The target is keratin-associated protein 5-1-like, from Grapholitini.

Target sequence: MWPLILSLMVLFDGIYGACDVHCSDLCTENMVQLDTSSKSCTAQCSGPTACGATCASKDQEDQCVIECIGPECRASCKGVGCKAVCSGSRCIAECKGEGCSSVCYTSSCSATCEGLNCLSKADVKLMDRASNVKADIKCNGKNCTSECNGLDCVVMCTAGIGETCNAQCTSEDKEKSNCVQLVVLGTTGQININV

Starting binder: MKNEDFKKLESPEYKKIYELVKEEFGDELEDEKMAAAIATFVYAKLGGDFTDEELELVPEEIMFLFENYDRSKVFKLLKKASKKAKELQ

A model of the two together, with the target as the first chain:
Amino acid sequence: MWPLILSLMVLFDGIYGACDVHCSDLCTENMVQLDTSSKSCTAQCSGPTACGATCASKDQEDQCVIECIGPECRASCKGVGCKAVCSGSRCIAECKGEGCSSVCYTSSCSATCEGLNCLSKADVKLMDRASNVKADIKCNGKNCTSECNGLDCVVMCTAGIGETCNAQCTSEDKEKSNCVQLVVLGTTGQININV
Amino acid sequence: MKNEDFKKLESPEYKKIYELVKEEFGDELEDEKMAAAIATFVYAKLGGDFTDEELELVPEEIMFLFENYDRSKVFKLLKKASKKAKELQ
């Protein structure tokens, strides 16, 4: 059933296609899954506040997916195509790597990505909650995308000279939503700010 | 916003926008840092020029608003500032 799930911290440098996975001291639970067929690892760290979850792939073919759960938790990944996910109030998701993605699922969060074609996103499901939804979403890199479907979004993208990037607000309720889009393109480029 | 708020005041065009923002939004501006960030927003909307160093700081100045003041107030003020910028075009 879960032959590769370990209750110990995964100290598996040297496992085929290894990912370095770490849950911080503030995490109280963890789960690690290694998929040798797809050369990926998925890990989840959770805790009552500020649980830190990190993963880094050592090989271009290896993808790591790291998720943190809990208030103010922080998920961070490094590597080509890596994915960092956070769930919890004021949680933070970060990724660095070509094609990486950082995603937050809660109404109050921050997501940041750095790399060619990276994606940072607030993917807040249609909310039954009447609370303010606030997300600060940033990306840095050529052709990167910052996306937010919440009601209270700050989306920002930065790229170099001669490059493009996208900062998008995709909330369904435009009259109730607030969005600041900020696009900064290089030293000879443009700064565009829309509200 | 950094302790270097006033290096953006070197441009005569920026200084005019800064004074206009203080006059237009008066009591809604809690301090000089808030005023400077709103002025930067307006200046950018009007197509104002930034040095390379200033371009690196603009995202930080805008995020400073959302990190240090009431977020609903900041959005409301930015909407008013955007409308004012359109009137100045």

Every structure here is a prediction, and whether a substitution strengthens, weakens or preserves binding is computed rather than measured.

## Binder position 75

Phe75→Leu replaces a binder ring that lies against the target's Asp152, Asn178, Cys179 and Val180. Would skipping this design mean missing a better predicted binder?

No, predicted binding declines, and the design cannot be placed reliably on the target. Leucine may cover this patch less well than a flat ring. The starting design remains the current lead.

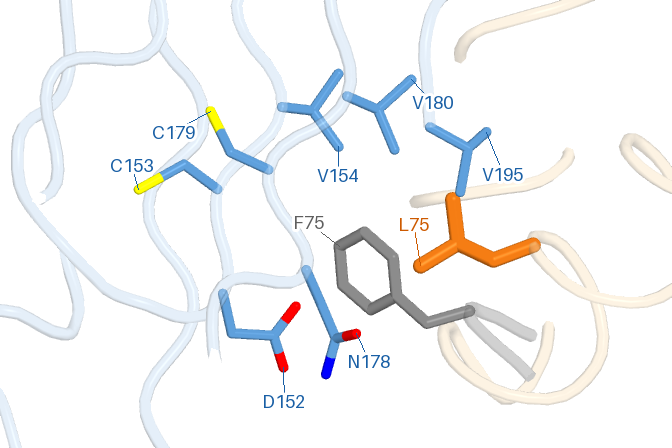
Phe75→Leu near the target's Asp152, Asn178 and Val180, with the old side chain gray, the new one orange and target residues blue. Only one of the repeated predictions is pictured each time, with dashes for its possible hydrogen bonds; a bond that most other predictions lack is treated as absent in the text.

## Binder position 54

Glu54→Asp shortens an acidic side chain that has no stable contact with the target. Is the predicted affinity enhanced, reduced or unchanged?

It is about unchanged. Aspartate keeps the charge and also makes no lasting contact. The current lead stays.

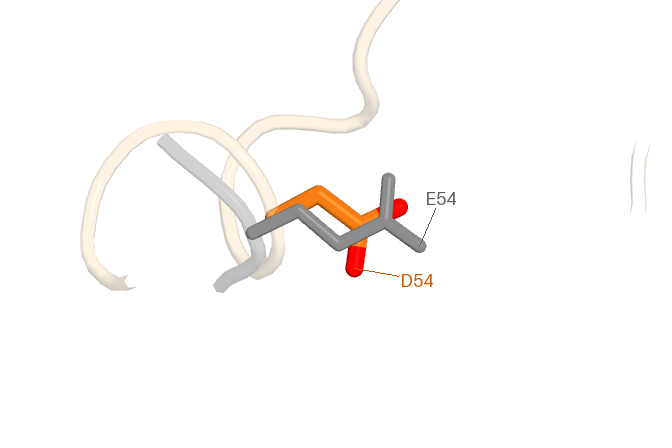
Glu54→Asp, with no target residue close enough to draw.

## Binder positions 45 and 71

Lys45→Phe/Arg71→Phe removes two positive charges. Lys45 hydrogen-bonds to the backbone of target Ile193, while Arg71 touches target Lys134 and forms salt bridges with Asp136 and Asp152. Would this hurt the modelled grip?

Yes, badly, and no dependable binding arrangement emerges. Phenylalanine can supply neither polar interaction, though either loss could be responsible.

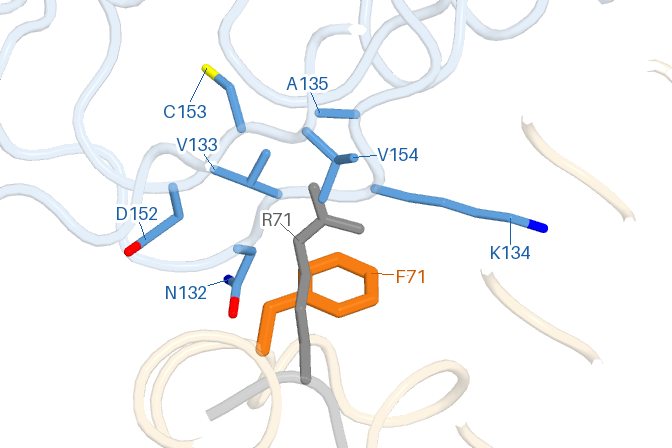
Arg71→Phe near the target's Lys134 and Asp152.

## Binder positions 52, 63, 71 and 75

Asp52→Glu/Met63→Ser/Arg71→Lys/Phe75→Val alters the contacts of Asp52 with target Thr187 and of Met63 with target Asp136 and Val154, along with Arg71's salt bridges and Phe75's packing. How would you classify its predicted effect?

It is affinity-reducing, and the placement is uncertain. Lysine may bridge two acids less well than arginine, and valine lacks a ring, but the effects cannot be separated.

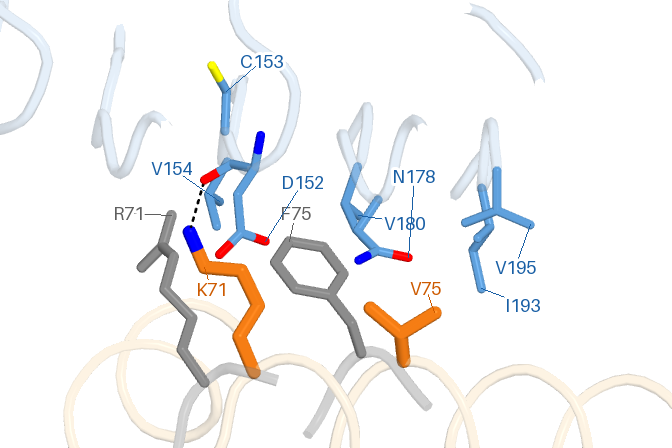
Arg71→Lys/Phe75→Val near the target's Asp152, Val154 and Val180.

## Binder position 52

Asp52→Glu, now alone, lengthens the side chain touching target Thr187. Where should it rank against the current lead?

Its predicted binding is about level, so it is not kept. Glu52 still meets Thr187, suggesting that this loop accepts either length. Binder Arg71 gains a hydrogen bond to the backbone of target Ala135, while binder Met63 loses target Val154.

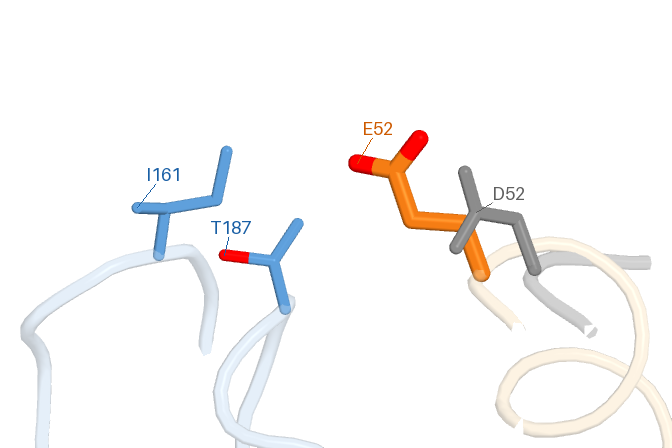
Asp52→Glu near the target's Ile161 and Thr187.

## Binder position 55

Leu55→Glu puts a charge where leucine rests against the target's Thr187 and Ile191. Should you worry about predicted binding?

No, it stays much the same, and the current lead stands. Glutamate keeps both contacts, perhaps using its hydrocarbon stem while its charge faces water.

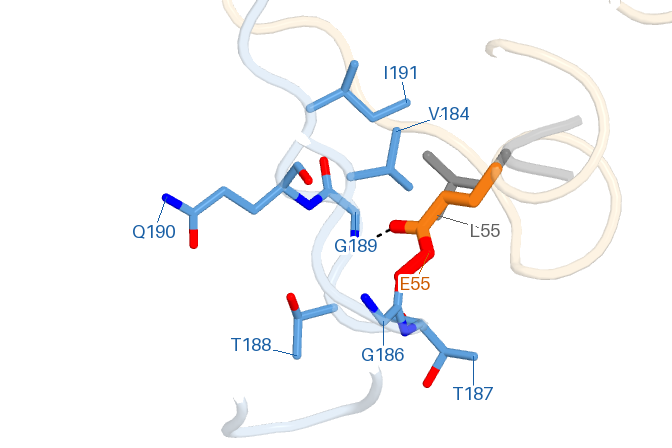
Leu55→Glu near the target's Thr187 and Ile191.

## Binder positions 52, 59, 66 and 75

Asp52→Glu/Pro59→Lys/Phe66→Leu/Phe75→Gln changes the contact with target Thr187 and three binder rings. Pro59 meets target Met156 and Leu182, Phe66 meets Val154 and Val180, and Phe75 also reaches Val180. Would dropping this design sacrifice a predicted gain?

No, modelled binding falls sharply, with no trustworthy placement. Asp52→Glu was tolerated alone, so disrupted packing against the target's hydrophobic strands is the likelier cause.

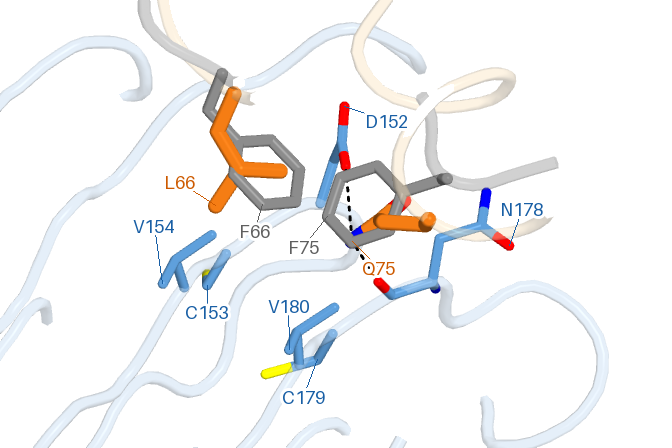
Phe66→Leu/Phe75→Gln near the target's Asp152, Val154 and Val180.

## Binder positions 45 and 71

Lys45→Glu/Arg71→Tyr replaces the hydrogen-bond donor to target Ile193 and the partner of target Asp136 and Asp152. Which category of predicted effect fits?

It is affinity-reducing, and the modelled complex is unreliable. Charged glutamate cannot donate that hydrogen bond and tyrosine cannot form salt bridges, so both may contribute.

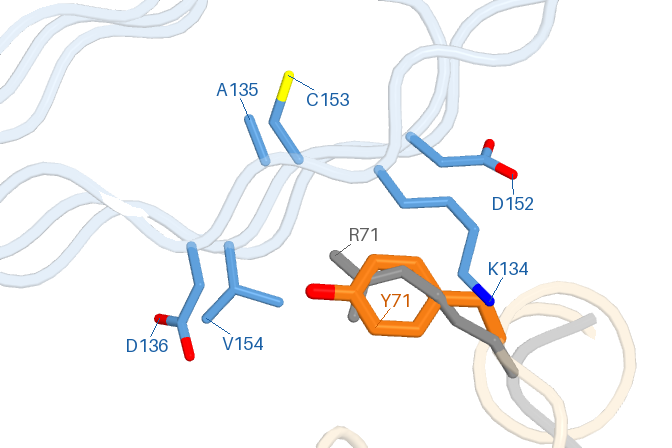
Arg71→Tyr near the target's Asp136 and Asp152.

## Binder positions 58 and 71

Val58→Ala/Arg71→Gln trims a side chain touching target Ile191 and neutralises the one paired with target Asp136 and Asp152. Would the predicted hold suffer?

Yes, greatly, and the binder finds no convincing position. The lost charge is a plausible cause, although alanine may also leave a gap.

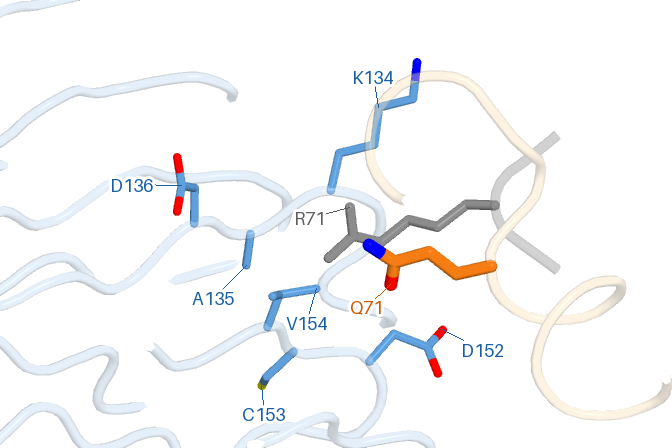
Arg71→Gln near the target's Asp136 and Asp152.

## Binder position 63

Met63→Asp puts an acid where methionine touches the target's Asp136 and Val154. Would you class it as enhancing, reducing or neutral for predicted affinity?

It is enhancing, and this design becomes the current lead. Asp63 forms a salt bridge with target Lys138 and touches Met156. Binder Val58 and Ile62 gain contacts with target Leu182 and Met156 respectively, while binder Leu55 loses Thr187 and Pro59 loses Met156. The new charge pair probably explains the gain.

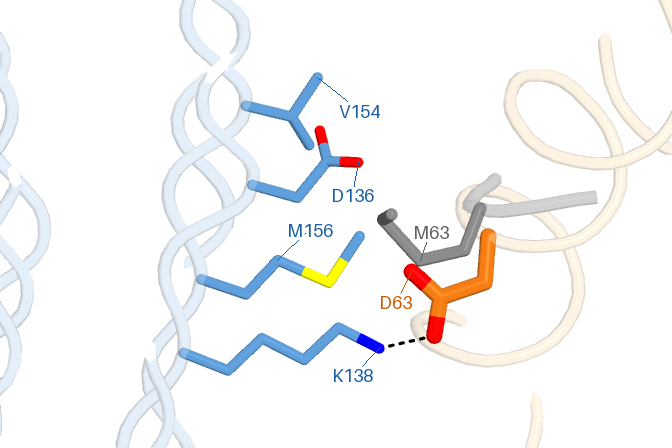
Met63→Asp near the target's Asp136, Lys138 and Met156.

## Binder positions 52 and 66

Asp52→Trp/Phe66→Ile enlarges a residue that now only grazes target Gly186 and Thr187, and shrinks the one covering target Val154 and Val180. How should its predicted binding rank?

It falls below the current lead. Trp52 rests on Thr187, but Ile66 keeps only Val154, and binder Ala44 and Val58 lose target Ile191. Binder Lys45 also loses a hydrogen bond to target Asn194. Isoleucine may be too small to span both valines.

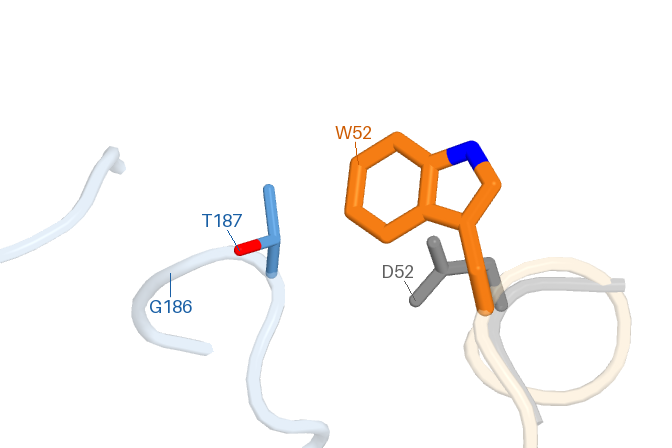
Asp52→Trp near the target's Gly186 and Thr187, with the old binder laid onto the new pose.

## Binder positions 50, 55, 66 and 78

Phe50→Ser/Leu55→Phe/Phe66→His/Leu78→Phe changes four hydrophobic residues. On the target, Phe50 touches Ile191, Leu55 touches Val184 and Gly189, Phe66 touches Val154 and Val180, and Leu78 touches Val195. Is there cause for concern?

Yes, predicted binding is far worse, and the binder's location is unresolved. Serine and histidine probably suit these greasy surfaces poorly, and the added rings may crowd their neighbours.

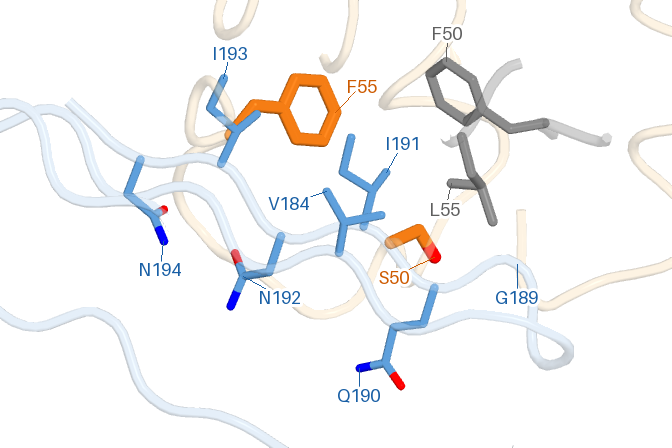
Phe50→Ser/Leu55→Phe near the target's Val184 and Ile191, with the variant laid onto the earlier design's pose.

## Binder positions 52 and 55

Asp52→Pro/Leu55→Val replaces an aspartate brushing target Gly186 and Thr187 and a leucine against target Val184 and Gly189. Would leaving it out mean missing a better predicted binder?

Yes, it is predicted to bind better and becomes the current lead. Both new residues sit against Thr187, although binder Ala44 loses target Ile191 and Pro59 loses Val184. Compact side chains may fit this loop well, and proline may steady the start of its helix, but neither substitution is tested alone.

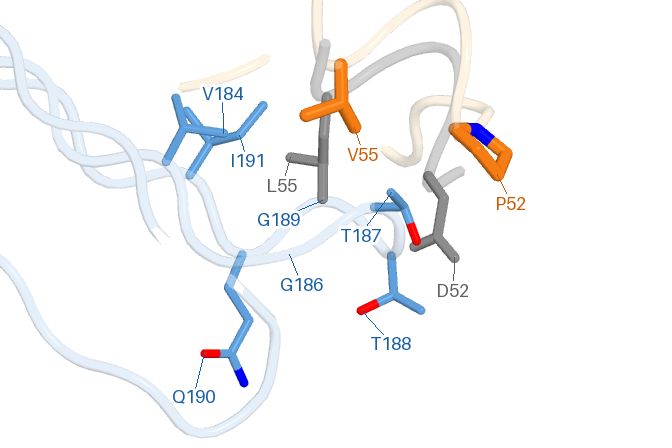
Asp52→Pro/Leu55→Val near the target's Val184, Thr187 and Ile191.

## Binder positions 52 and 82

Pro52→Asp/Ser82→Thr restores aspartate beside target Thr187 and enlarges a serine that skims target Val195. How would you categorise the computed effect?

It is affinity-reducing. Both contacts persist, while binder Lys79 loses Val195 and Pro59 regains target Val184. Losing proline's rigidity could matter, as could the added threonine.

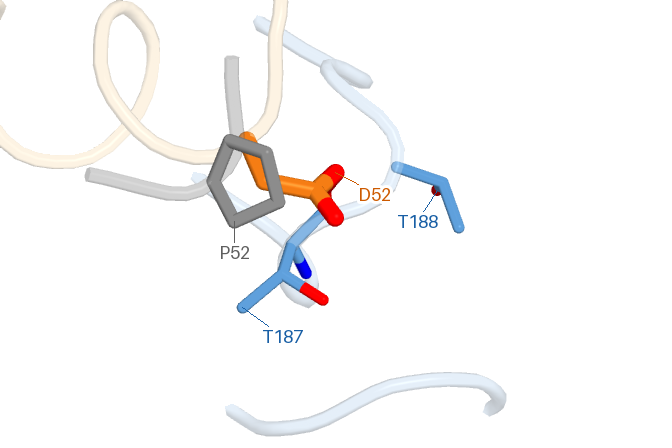
Pro52→Asp near the target's Thr187 and Thr188.

## Binder position 54

Glu54→Asp returns in the current lead, where Glu54 still makes no consistent target contact. Would it loosen the predicted grip?

Yes, this time it does. Asp54 also stays clear of the target, and binder Pro59 gains target Val184, so the contacts do not explain the decline.

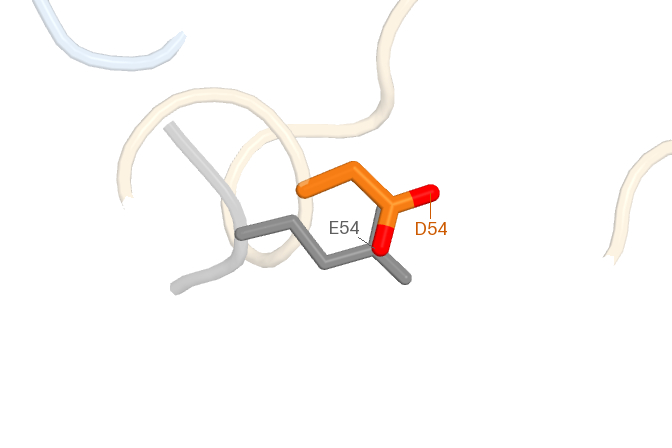
Glu54→Asp, again with no target residue near enough to draw.

## Binder positions 49, 52, 75 and 83

Asp49→Glu/Pro52→Glu/Phe75→Tyr/Lys83→Glu changes the proline on target Thr187, the ring beside target Asp152, and two residues without stable target contacts. Which class of predicted effect does it belong in?

It is strongly affinity-reducing. Yet Glu52 keeps Thr187, and Tyr75 retains its packing while adding hydrogen bonds to target Asp152 and the Cys153 backbone. The contacts do not account for the drop; the lost proline or added negative charge might.

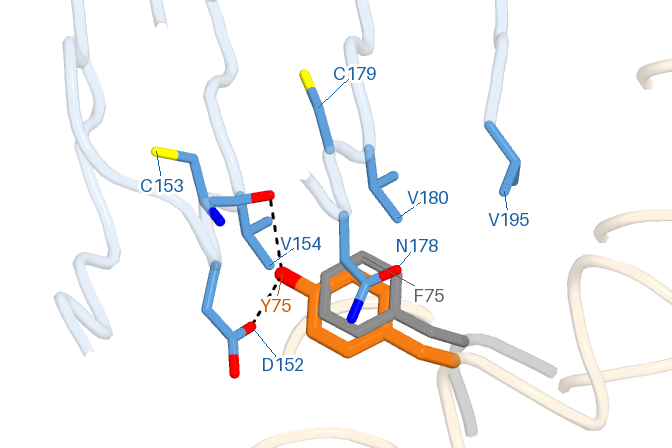
Phe75→Tyr near the target's Asp152, Cys153 and Asn178.

## Binder positions 9, 17, 61 and 75

Leu9→Ile/Ile17→Val/Glu61→Met/Phe75→His changes three residues that make no lasting target contact, plus the ring against target Asp152, Asn178, Cys179 and Val180. Where should its predicted binding rank?

It ranks higher and becomes the current lead. His75 hydrogen-bonds to Asp152 and touches Asn178, although binder Lys45, Arg71 and Leu78 each lose an interaction. A small polar ring may suit these polar neighbours, but the other three substitutions, still out of contact, could contribute indirectly.

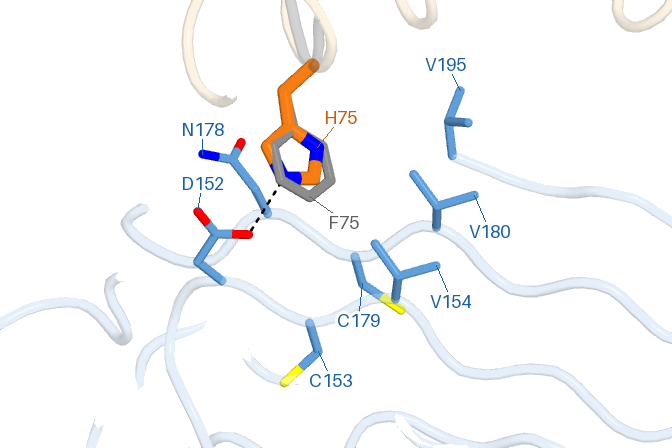
Phe75→His near the target's Asp152, Asn178 and Val180.

## Binder positions 55, 62, 66 and 71

Val55→Leu/Ile62→Val/Phe66→Lys/Arg71→Lys spans the interface. On the target, Val55 meets Thr187 and Ile191, Ile62 meets Met156 and Ile193, Phe66 covers Val154 and Val180, and Arg71 bridges Asp136 and Asp152. Might this wreck predicted binding?

Yes, it worsens greatly, and the binder shifts. Both new lysines pair with Asp152, but the salt bridges to target Asp136 and Lys138 disappear, as do the hydrogen bonds from binder His75 and Lys79. The lysines may pull the binder out of register, though no single substitution can be blamed.

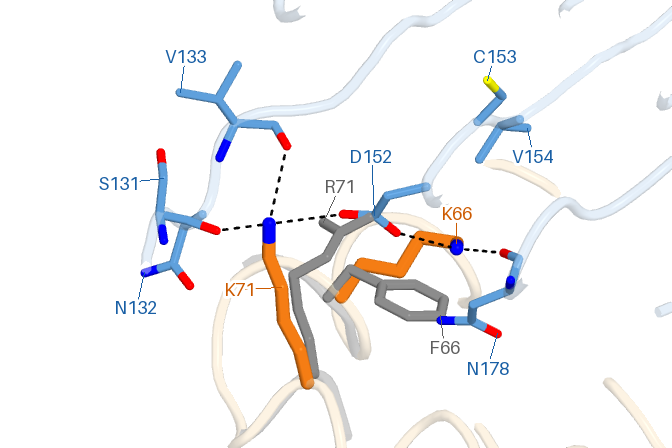
Phe66→Lys/Arg71→Lys near the target's Asp152, Val154 and Asn178, with the old binder laid onto the new pose.

## What the predictions favor

The best design carries Leu9→Ile/Ile17→Val/Asp52→Pro/Leu55→Val/Glu61→Met/Met63→Asp/Phe75→His. It is predicted to bind far better than the start, through a confidently modelled interface.

Final binder: MKNEDFKKIESPEYKKVYELVKEEFGDELEDEKMAAAIATFVYAKLGGDFTPEEVELVPEMIDFLFENYDRSKVHKLLKKASKKAKELQ

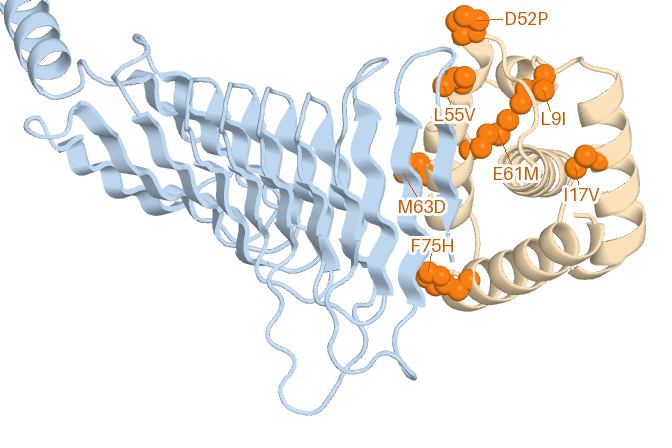
The final complex, with the target pale blue, the binder pale orange and side chains that differ from the start as orange spheres.

The predictions favor hydrophobic cover for the target's strands. Binder Phe66 spans target Val154 and Val180, while binder Phe41, Phe50, Val58, Pro59 and Ile62 together cover target Met156, Leu182, Val184, Ile191, Ile193 and Val195. The compact binder pair Pro52 and Val55 suits the target's Thr187 loop.

Around this packing, they favor matched polar partners: binder Asp63 for target Lys138, and binder Arg71 for target Asp136 and Asp152. Binder Lys45 hydrogen-bonds to target Ile193 and Asn194, and binder Lys79 to target Asn178. Binder position 75 appears to want a flat ring, with histidine in the best design.

They argue against leucine at binder position 75 and against replacing Lys45, Phe66 or Arg71, although those three were only ever changed alongside other residues. Extra hydrogen bonds alone do not ensure a predicted gain, and even a conservative substitution outside the contacts can carry a cost.